Target, a bacterial DUF4279 domain-containing protein: MDISGSFIFSIKDKRLNFKNIEDNLHIEPTKLIKKGQMVGKLKNFEAPFDIWSFEISITDYKNFFNDLLNLLELLNPYSQYIKEISLNYENVTIDCYLRTKYGQIGFQMDNKIINKLANLGLSLNYHILSYGEAAD

Starting antibody Fv: VH: QVQLVQSGAEVKKPGSSVKVSCKASGYTKRVYSINWVRQAPGQGLEWMGWILTQISHRYYNPKFKGRVTITADKSTSTAYMELSSLRSEDTAVYYCARTIAGRALAYWGQGTTVTVSS VL: DIVMTQSPDSLAVSLGERATINCRSSQSLDDGIYGYQLEWYQQKPGQPPKLLIYKESTRASGVPDRFSGSGSGTDFTLTISSLQAEDVAVYYCFHTSDNPYTFGGGTKVEIK

This is the structural model for those sequences.
């Protein structure tokens, strides 16, 4: 089954303490956006909030939850901090962006993944774009 | 002061393998991406792949048809690129580079010359 | 794979004059939030590449004001507003929009 996309761990709020995040998460972010920063294709939209995010691309297209497990393994040493900021910031989540050429896909999120998400205090949001081709 | 220091030049025979090291220093962060880029004499830059340090998350340019293996050693802050089944056209300078936000390759190693000759 | 096409292959410009380098991608480099995942690198003989511009138009730290990046969609430009002697180099565009990442073929800039 051909799936592409990414998993993104994001910290979003109207005001992030970026220095505190960098002091406690020893992860190089893939995006840093400050509220009011001009964004979008024509740089004509002001960002409505601060964003710190870290993205990994899906590289195991047959078992894309293996890429999620890789992300959760990276985050695990920071679980206490992540739970703390989840109480203080508006949005601390993992977003899964999936693209598929097929109209139907199936996948299983096993209890190992569910337990790791729960232990981190994180929700997983799905964003799925299907182009409607028949399976096989 | 961020530094990437690569291993020294190598001369190899066709059919053999080479493993180039890239030691990172001056970083406060444990998780970052190391990319490998090569440049044959008189030619442009060619991207080979990336690895996220601390885990097995990596991607190789399909152009190398499985000849590239990129690894990292957490304990020594060192990344490695191994290229197998060497050919004369693999003669090049091999660079490692580290990303900043936006995936930009802001920090580069000094380069490692690999010469493949019979 | 996204193909990056640079033009011209080489360029001779008088000192103090404007140099313009073009790069075209085979598909959009849009990141949605950042704009475009397009970078420019400078390489002098015997040296590693040096980051000049990232996110299509953001100047890297320590890069002189005469370097600017612009463009949108699939068409991007590096401009050197007043060419200096130290700007003689090969310039590469590079994308990180999708795997695999690819460089353009390079543009050699010389003094006329």
């Amino acid at each position: 089954m051909d799936i592409s996309g990414s998993f993104i761990f994001s910290i979003k709020d109207k005001r992030l303490n970026f220095k505190n995040i960098e002091d406690n998460l020893h992860i190089e972010p893939t995006k840093l956006i400050k509220k009011g920063q001009m964004v979008g294709k024509l740089k004509n939209f002001e960002a409505p909030f601060d964003i710190w995010s870290f993205e990994i691309s899906i590289t195991d297209y047959k078992n894309f939850f293996n890429d999620l497990l890789n992300l959760l393994e990276l985050l695990n040493p920071y679980s206490q901090y992540i739970k703390e900021i989840s109480l203080n910031y508006e949005n601390v989540t993992i977003d899964c962006y999936l693209r598929t050429k097929y109209g139907q896909i199936g996948f299983q999120m096993d209890n190992k993944i569910i337990n790791k998400l729960a232990n981190l205090g994180l929700s997983l949001n799905y964003h799925i774009l299907s182009y409607g081709e028949a399976a096989d | 002061q961020v530094q990437l220091v690569q291993s020294g030049a190598e001369v190899k025979k066709p059919g053999s393998s080479v493993k180039v090291s890239c030691k990172a220093s001056g970083y406060t962060k444990r998780v970052y991406s190391i990319n490998w880029v090569r440049q044959a004499p008189g030619q442009g830059l060619e991207w080979m792949g990336w690895i996220l340090t601390q885990i097995s998350h990596r991607y190789y340019n399909p152009k190398f048809k499985g000849r590239v293996t990129i690894t990292a050693d957490k304990s020594t802050s060192t990344a490695y690129m191994e290229l197998s089944s060497l050919r004369s056209e693999d003669t090049a300078v091999y660079y490692c580079a580290r990303t900043i936000a936006g995936r930009a390759l802001a920090y580069w190693g000094q380069g490692t010359t690999v010469t493949v000759s019979s | 794979d996204i193909v990056m096409t640079q033009s011209p292959d080489s360029l001779a410009v008088s000192l103090g004059e404007r140099a313009t380098i073009n790069c075209r991608s085979s598909q959009s480099l849009d990141d949605g939030i950042y704009g475009y995942q397009l970078e420019w690198y400078q390489q002098k003989p015997g040296q590693p590449p040096k980051l000049l511009i990232y996110k299509e138009s953001t100047r890297a730290s320590g890069v002189p004001d005469r370097f600017s990046g612009s463009g949108s969609g699939t068409d991007f430009t590096l401009t050197i507003s007043s060419l200096q002697a130290e700007d003689v180099a090969v310039y590469y565009c590079f994308h990180t929009s999708d795997n695999p990442y690819t460089f353009g073929g390079g543009t050699k800039v010389e003094i006329k």

Binder residues are prefixed HC (heavy chain) or LC (light chain) and numbered sequentially along each chain; unprefixed residues belong to the target. All structures and binding outcomes here were computed, and none was measured in an assay.

The site comprised the Leu25–Pro29 loop, strands around Thr30–Ile33 and Phe54–Ser57, a helical face from Asp67 to Leu74, and a loop bearing Lys41 and Lys43. In the starting model, CDR-H1 paired with the backbone of His26 and Glu28, CDR-H2 lay against Phe54, Ile56 and the helix, and CDR-H3 reached Glu28, Thr30 and Glu55. The light chain mainly faced the lysines.

## Variant 1: HC K29H

HC Lys29, in CDR-H1, rested against His26 and formed a salt bridge with Glu28. With HC K29H in place, predicted binding stayed level, and the starting design remained the baseline. Histidine kept only the His26 contact, while HC Arg30 shifted its hydrogen bonding to the backbone of Glu22 and Leu25. These bonds may have offset the loss of the Glu28 salt bridges from HC Lys29 and HC Arg98.

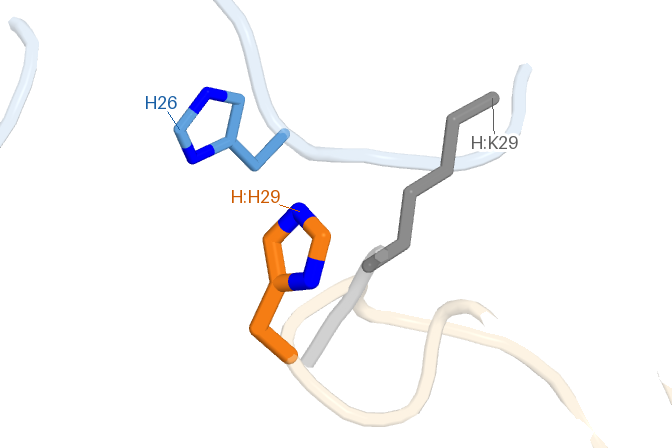
HC K29H beside His26, with the old binder laid onto the new pose, the old side chain in gray, the new one in orange and the target in blue. Here and below, any dashes link polar atoms that lie close in one sampled model; a bond that most other predictions lack is treated as absent in the text.

## Variant 2: LC D31G

LC Asp31, in CDR-L1, formed a salt bridge with Lys31. When LC D31G was applied, computed binding went down sharply. No reliable pose emerged, so new contacts could not be assigned. Glycine removed the charge and may also have made the loop too flexible.

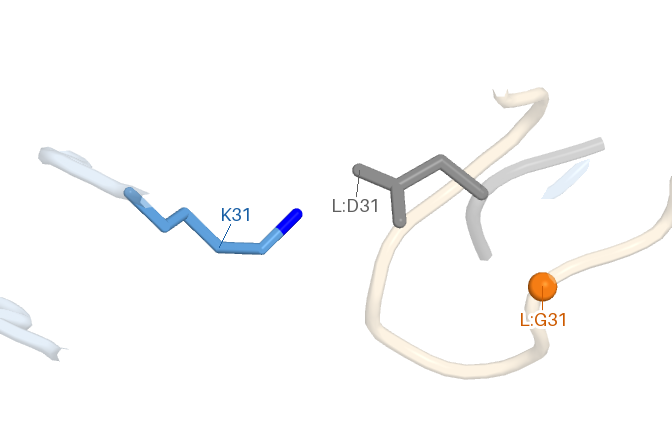
LC D31G shown with Lys31.

## Variant 3: HC K29D+S33F

HC Lys29 touched His26 and Glu28, whereas HC Ser33, in the same loop, had no consistent partner. Variant HC K29D+S33F was predicted to be an improved binder and became the baseline. The phenylalanine met Phe54, the aspartate only grazed His26, and HC Arg30 again bonded to the backbone of Glu22 and Leu25. Added aromatic packing was a plausible benefit, although neither swap was tested alone.

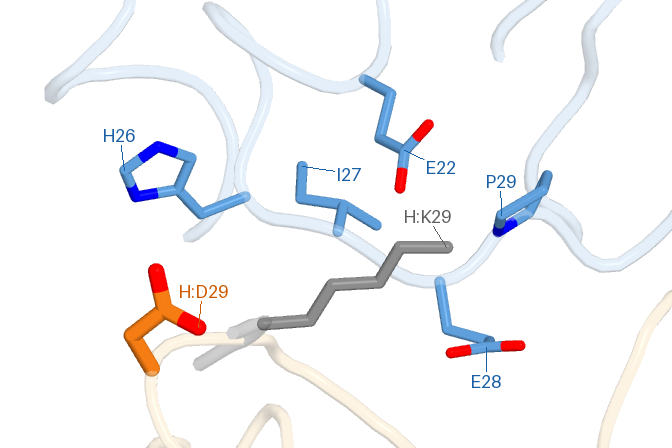
HC K29D shown with Glu22 and the His26–Pro29 segment.

## Variant 4: HC R30T + LC G35S

HC Arg30 bonded to the backbone of Glu22 and Leu25 and leaned on Glu22 and His26; LC Gly35 brushed Gly40. With HC R30T + LC G35S in place, modelled binding held about level, and the baseline stood. Threonine retained only His26, and serine found no lasting contact. The arginine's hydrogen bonds thus seemed dispensable here, unless the second swap compensated.

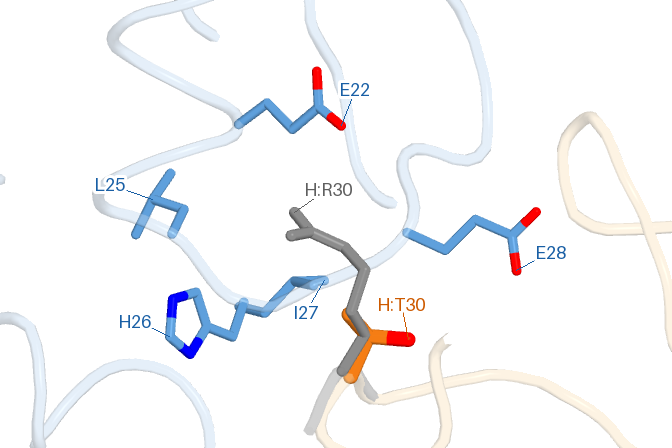
HC R30T shown with Glu22 and the Leu25–Glu28 segment.

## Variant 5: HC H57Y

HC His57, in CDR-H2, lay against Ile56 and Asp67 and hydrogen-bonded to the Ser57 backbone. When HC H57Y was introduced, predicted binding went down. Tyrosine preserved both strand contacts but lost Asp67, suggesting that the smaller imidazole better suited the space between strand and helix.

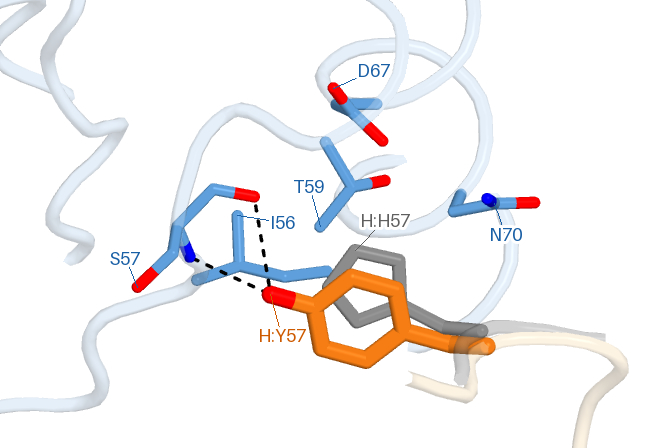
HC H57Y among Ile56, Ser57, Thr59, Asp67 and Asn70.

## Variant 6: HC R30H

HC Arg30, which contacted Glu22, Leu25 and His26, was next swapped alone. Variant HC R30H was modelled as a compromised binder. Histidine kept the Glu22 backbone bond and lay along His26, Ile27 and Glu28, but the Leu25 bond disappeared, as did the salt bridge from LC Asp30 to Lys41. Because threonine had shed both backbone bonds without evident cost, an awkward ring fit seemed likelier than a need for the Leu25 bond.

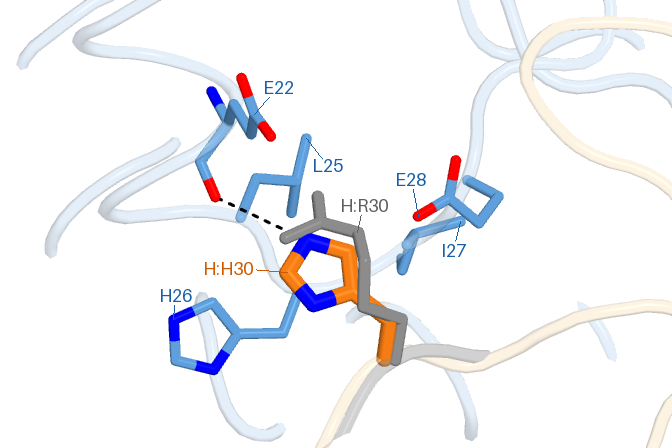
HC R30H beside Glu22, Leu25, His26, Ile27 and Glu28.

## Variant 7: LC Y36N

LC Tyr36, in CDR-L1, rested on Lys41. With LC Y36N in place, computed binding fell. Asparagine made no steady contact, LC Tyr34 left target Ile33, and HC Arg98 lost its salt bridge to Glu28, while LC Ile33 met target Tyr97. The cost may have reflected this wider rearrangement more than the missing ring.

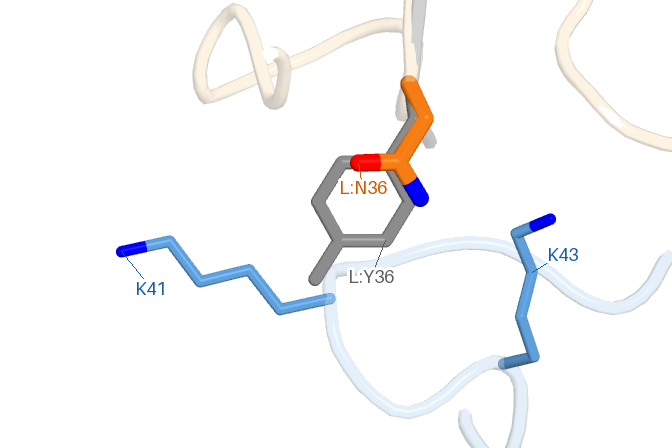
LC Y36N shown with Lys41 and Lys43.

## Variant 8: HC A101T+R103Y

In CDR-H3, HC Ala101 skimmed Glu28 through Lys31, and HC Arg103 formed a salt bridge with Glu55. When HC A101T+R103Y was applied, predicted binding went up, and both swaps entered the baseline. Threonine hydrogen-bonded to the Thr30 backbone, while tyrosine covered Thr30 and bonded to the Glu55 backbone. A closer fit to the strands apparently outweighed losing the Glu55 salt bridge and that between HC Arg98 and Glu28. The two swaps' contributions could not be separated.

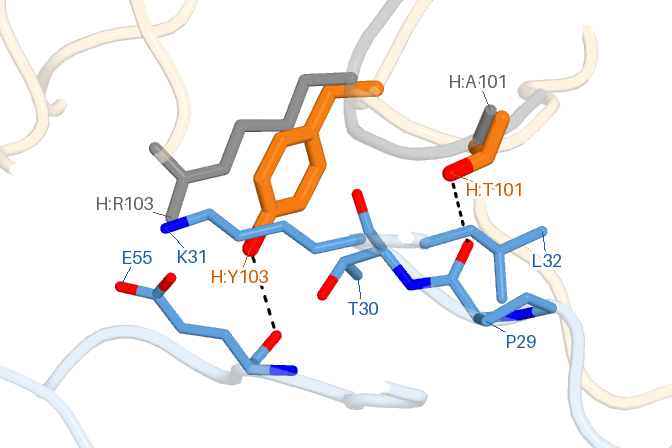
HC A101T+R103Y shown with Pro29, Thr30, Lys31, Leu32 and Glu55.

## Variant 9: HC I100R

HC Ile100, also in CDR-H3, made only glancing contact with Glu28 and Pro29. Variant HC I100R behaved in the predictions as a stronger binder and was carried forward. Arginine formed salt bridges with Glu22 and Glu28, and HC Arg30 and HC Tyr32 closed onto Glu28, although HC Gly102 lost its backbone bond to Thr30. A long, cationic side chain probably suited this acidic patch better than a hydrophobic one.

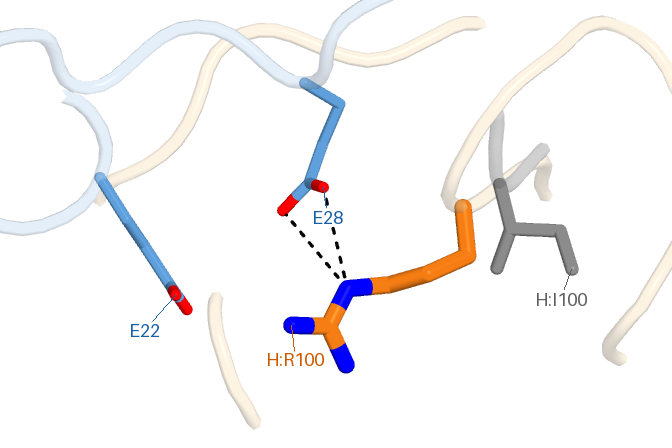
HC I100R shown with Glu22 and Glu28.

## Variant 10: HC Y32S

HC Tyr32, in CDR-H1, lay against Glu28. With HC Y32S in place, expected binding stayed about the same, and tyrosine was retained. Serine still touched Glu28, and HC Asp29 gained contact with His26, suggesting that the ring itself added little.

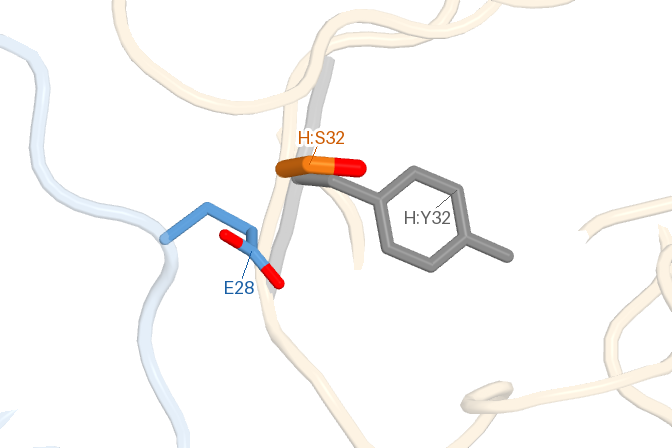
HC Y32S beside Glu28.

## Variant 11: LC Y36D

LC Tyr36 still rested on Lys41. When LC Y36D was applied, modelled binding stayed flat, leaving the baseline unchanged. Aspartate had no consistent partner, but unlike asparagine in the earlier baseline it disturbed no other contacts. General attraction to the nearby lysines may have made up for the lost packing.

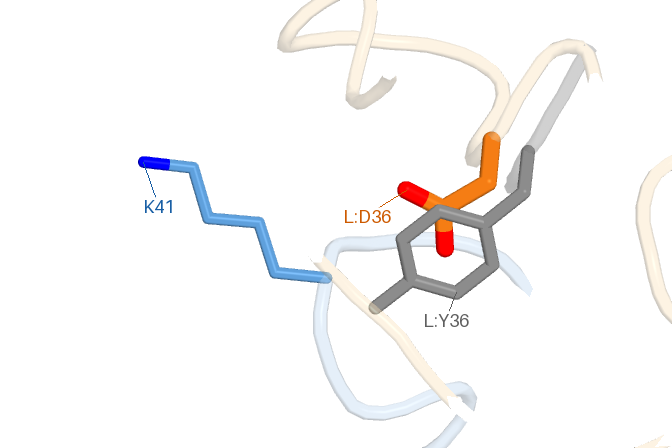
LC Y36D beside Lys41.

## Variant 12: LC N99Y

LC Asn99, in CDR-L3, hydrogen-bonded to Ser57. Variant LC N99Y was predicted to be a severely compromised binder. Tyrosine both bonded to and pressed against Ser57, and HC Leu52 gained Ile56, but HC Trp50 lost Thr59. The bulky ring may have crowded CDR-H2, although the contacts did not account for so large a drop.

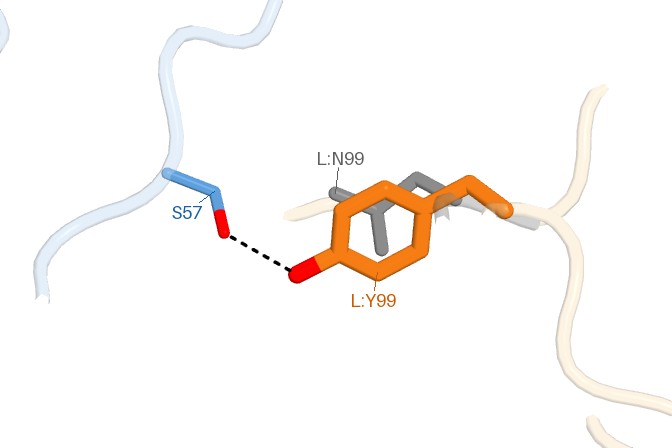
LC N99Y beside Ser57.

## Variant 13: HC H57L

HC His57 now touched Ile56, Thr59, Asp67 and Asn70, with hydrogen bonds to Asn70 and the Ser57 backbone. With HC H57L in place, computed binding fell. Leucine held only Ile56, and LC Asn99 lost its bond to Ser57. Like tyrosine, leucine failed to engage Asp67, consistent with a preference for a compact polar ring linking strand and helix.

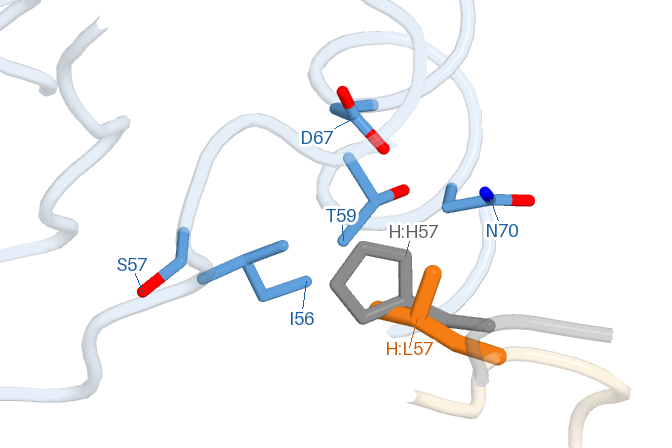
HC H57L among Ile56, Ser57, Thr59, Asp67 and Asn70.

## Variant 14: LC Y34P+Y36N

LC Tyr34 covered target Lys31, Ile33, Val39 and Ile51, and LC Tyr36 touched Lys41. When LC Y34P+Y36N was introduced, predicted binding stayed flat, and the pair was not kept. Proline met Tyr97 instead, asparagine made no lasting contact, and LC Asp30 lost its salt bridge to Lys41. New packing of HC Arg30 on Glu22 and HC Arg100 on Glu28 may have compensated, but the contacts did not clearly explain this tolerance.

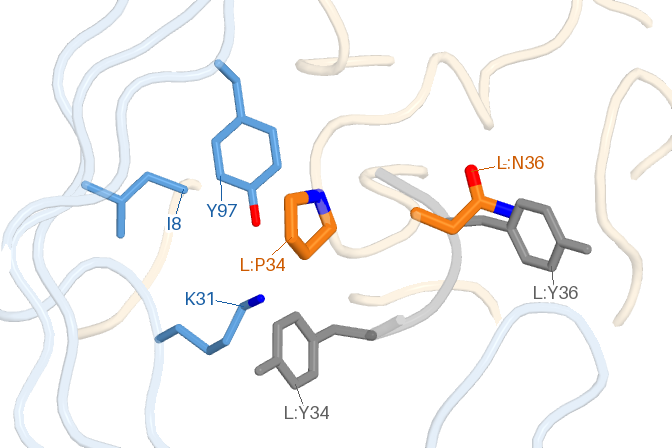
LC Y34P+Y36N with Ile8, Lys31 and Tyr97, the old binder laid onto the new pose.

## Variant 15: HC D29T

HC Asp29 scarcely reached His26. Variant HC D29T was modelled as a much weaker binder. Threonine touched His26 and Glu28 and hydrogen-bonded to the latter, while HC Arg30 traded its Glu22 and Leu25 bonds and its His26 packing for a backbone bond to His26. Aspartate may therefore have acted indirectly, by shaping CDR-H1. The HC Arg30 bonds alone were an unlikely explanation, having come and gone with little effect in variants 1 and 4.

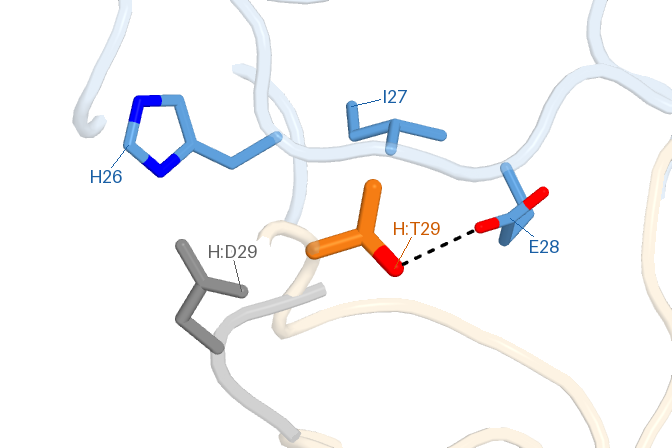
HC D29T shown with His26, Ile27 and Glu28.

## Variant 16: HC V31A

HC Val31 paired its backbone with those of His26 and Glu28, and its side chain touched Ile27 and Leu74. With HC V31A in place, predicted binding rose, and this variant became the baseline. Alanine kept the backbone pairing but gave up the packing. HC Asp29 gained a backbone bond to His26 and HC Arg100 settled against Glu28, while HC Arg30 lost bonds to Leu25 and Ile27 and HC His57 left Thr59. Removing the branched side chain perhaps let the loop seat with less strain.

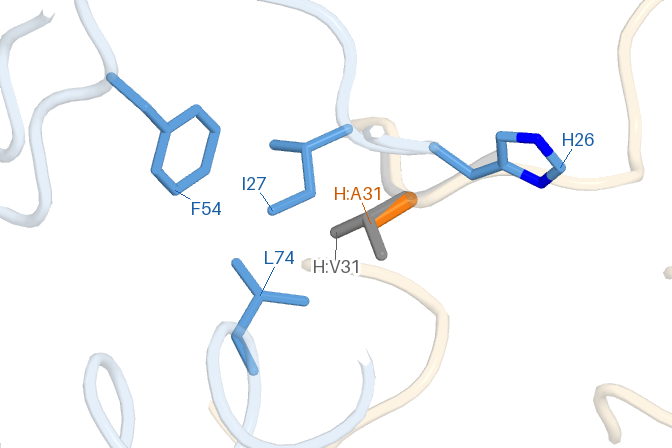
HC V31A shown with His26, Ile27, Phe54 and Leu74.

## Variant 17: HC Y32L+G102R

HC Tyr32 touched Glu28, and HC Gly102, in CDR-H3, shared a backbone hydrogen bond with Pro29. When HC Y32L+G102R was applied, computed binding went down steeply. Leucine still met Glu28, but arginine lost the Pro29 bond and only brushed Thr30. HC Arg100 and HC Tyr103 also lost their packing on Glu28 and Thr30, respectively. Disruption of a glycine-dependent turn was plausible, though the leucine could have contributed.

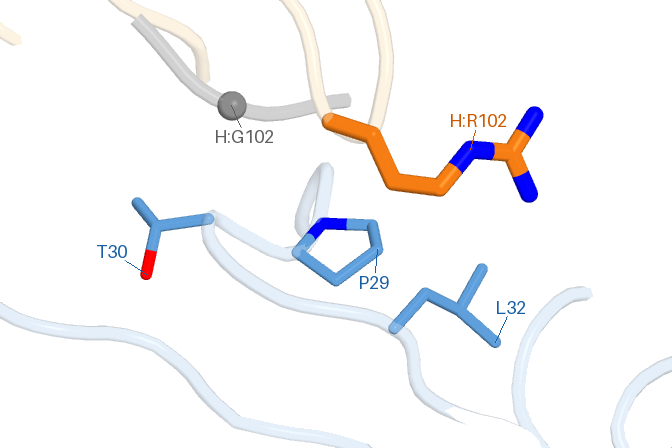
HC G102R shown with Pro29, Thr30 and Leu32.

## Final design and target preferences

The best design was variant 16, carrying HC K29D+V31A+S33F+I100R+A101T+R103Y and an unchanged light chain. It was predicted to bind far better than the starting Fv, with a confidently modelled interface.

Final sequence: VH: QVQLVQSGAEVKKPGSSVKVSCKASGYTDRAYFINWVRQAPGQGLEWMGWILTQISHRYYNPKFKGRVTITADKSTSTAYMELSSLRSEDTAVYYCARTRTGYALAYWGQGTTVTVSS VL: DIVMTQSPDSLAVSLGERATINCRSSQSLDDGIYGYQLEWYQQKPGQPPKLLIYKESTRASGVPDRFSGSGSGTDFTLTISSLQAEDVAVYYCFHTSDNPYTFGGGTKVEIK

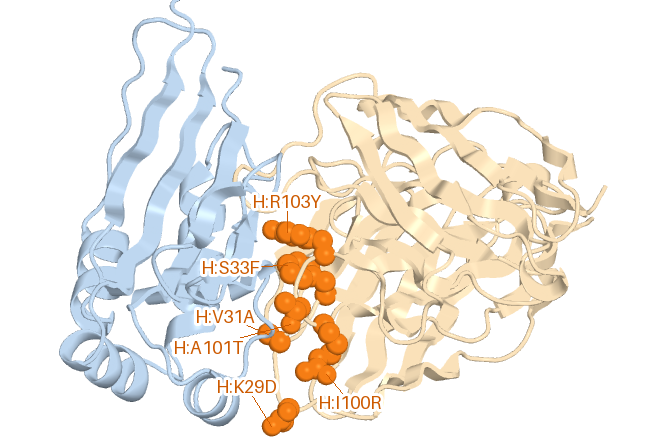
The final complex, with the target in pale blue, the binder in pale orange and side chains that differ from the start as orange spheres.

The predictions favored backbone pairing along His26–Pro29, with positive charge facing Glu28. Single swaps supported a small alanine at HC 31, arginine at HC 100 and aspartate over threonine at HC 29. Paired swaps supported an aromatic ring at HC 33 against Phe54, and threonine at HC 101 with tyrosine at HC 103, which finally contacted Leu32, Thr30 and Glu55. Also favored were histidine at HC 57 between strand and helix, aspartate at LC 31 opposite Lys31, and a compact hydrogen-bonding residue at LC 99 beside Ser57. HC Trp50, HC Leu52, HC Ile55 and HC Tyr59 supplied further packing but were never varied.

HC 32 tolerated serine, while the effects of replacing HC Arg30 or the CDR-L1 tyrosines varied with the swap and its context. The predictions argued against glycine at LC 31, a bulky ring at LC 99, tyrosine or leucine at HC 57, threonine at HC 29, histidine at HC 30, a lone asparagine swap at LC 36 and, less certainly, a large side chain in place of HC Gly102.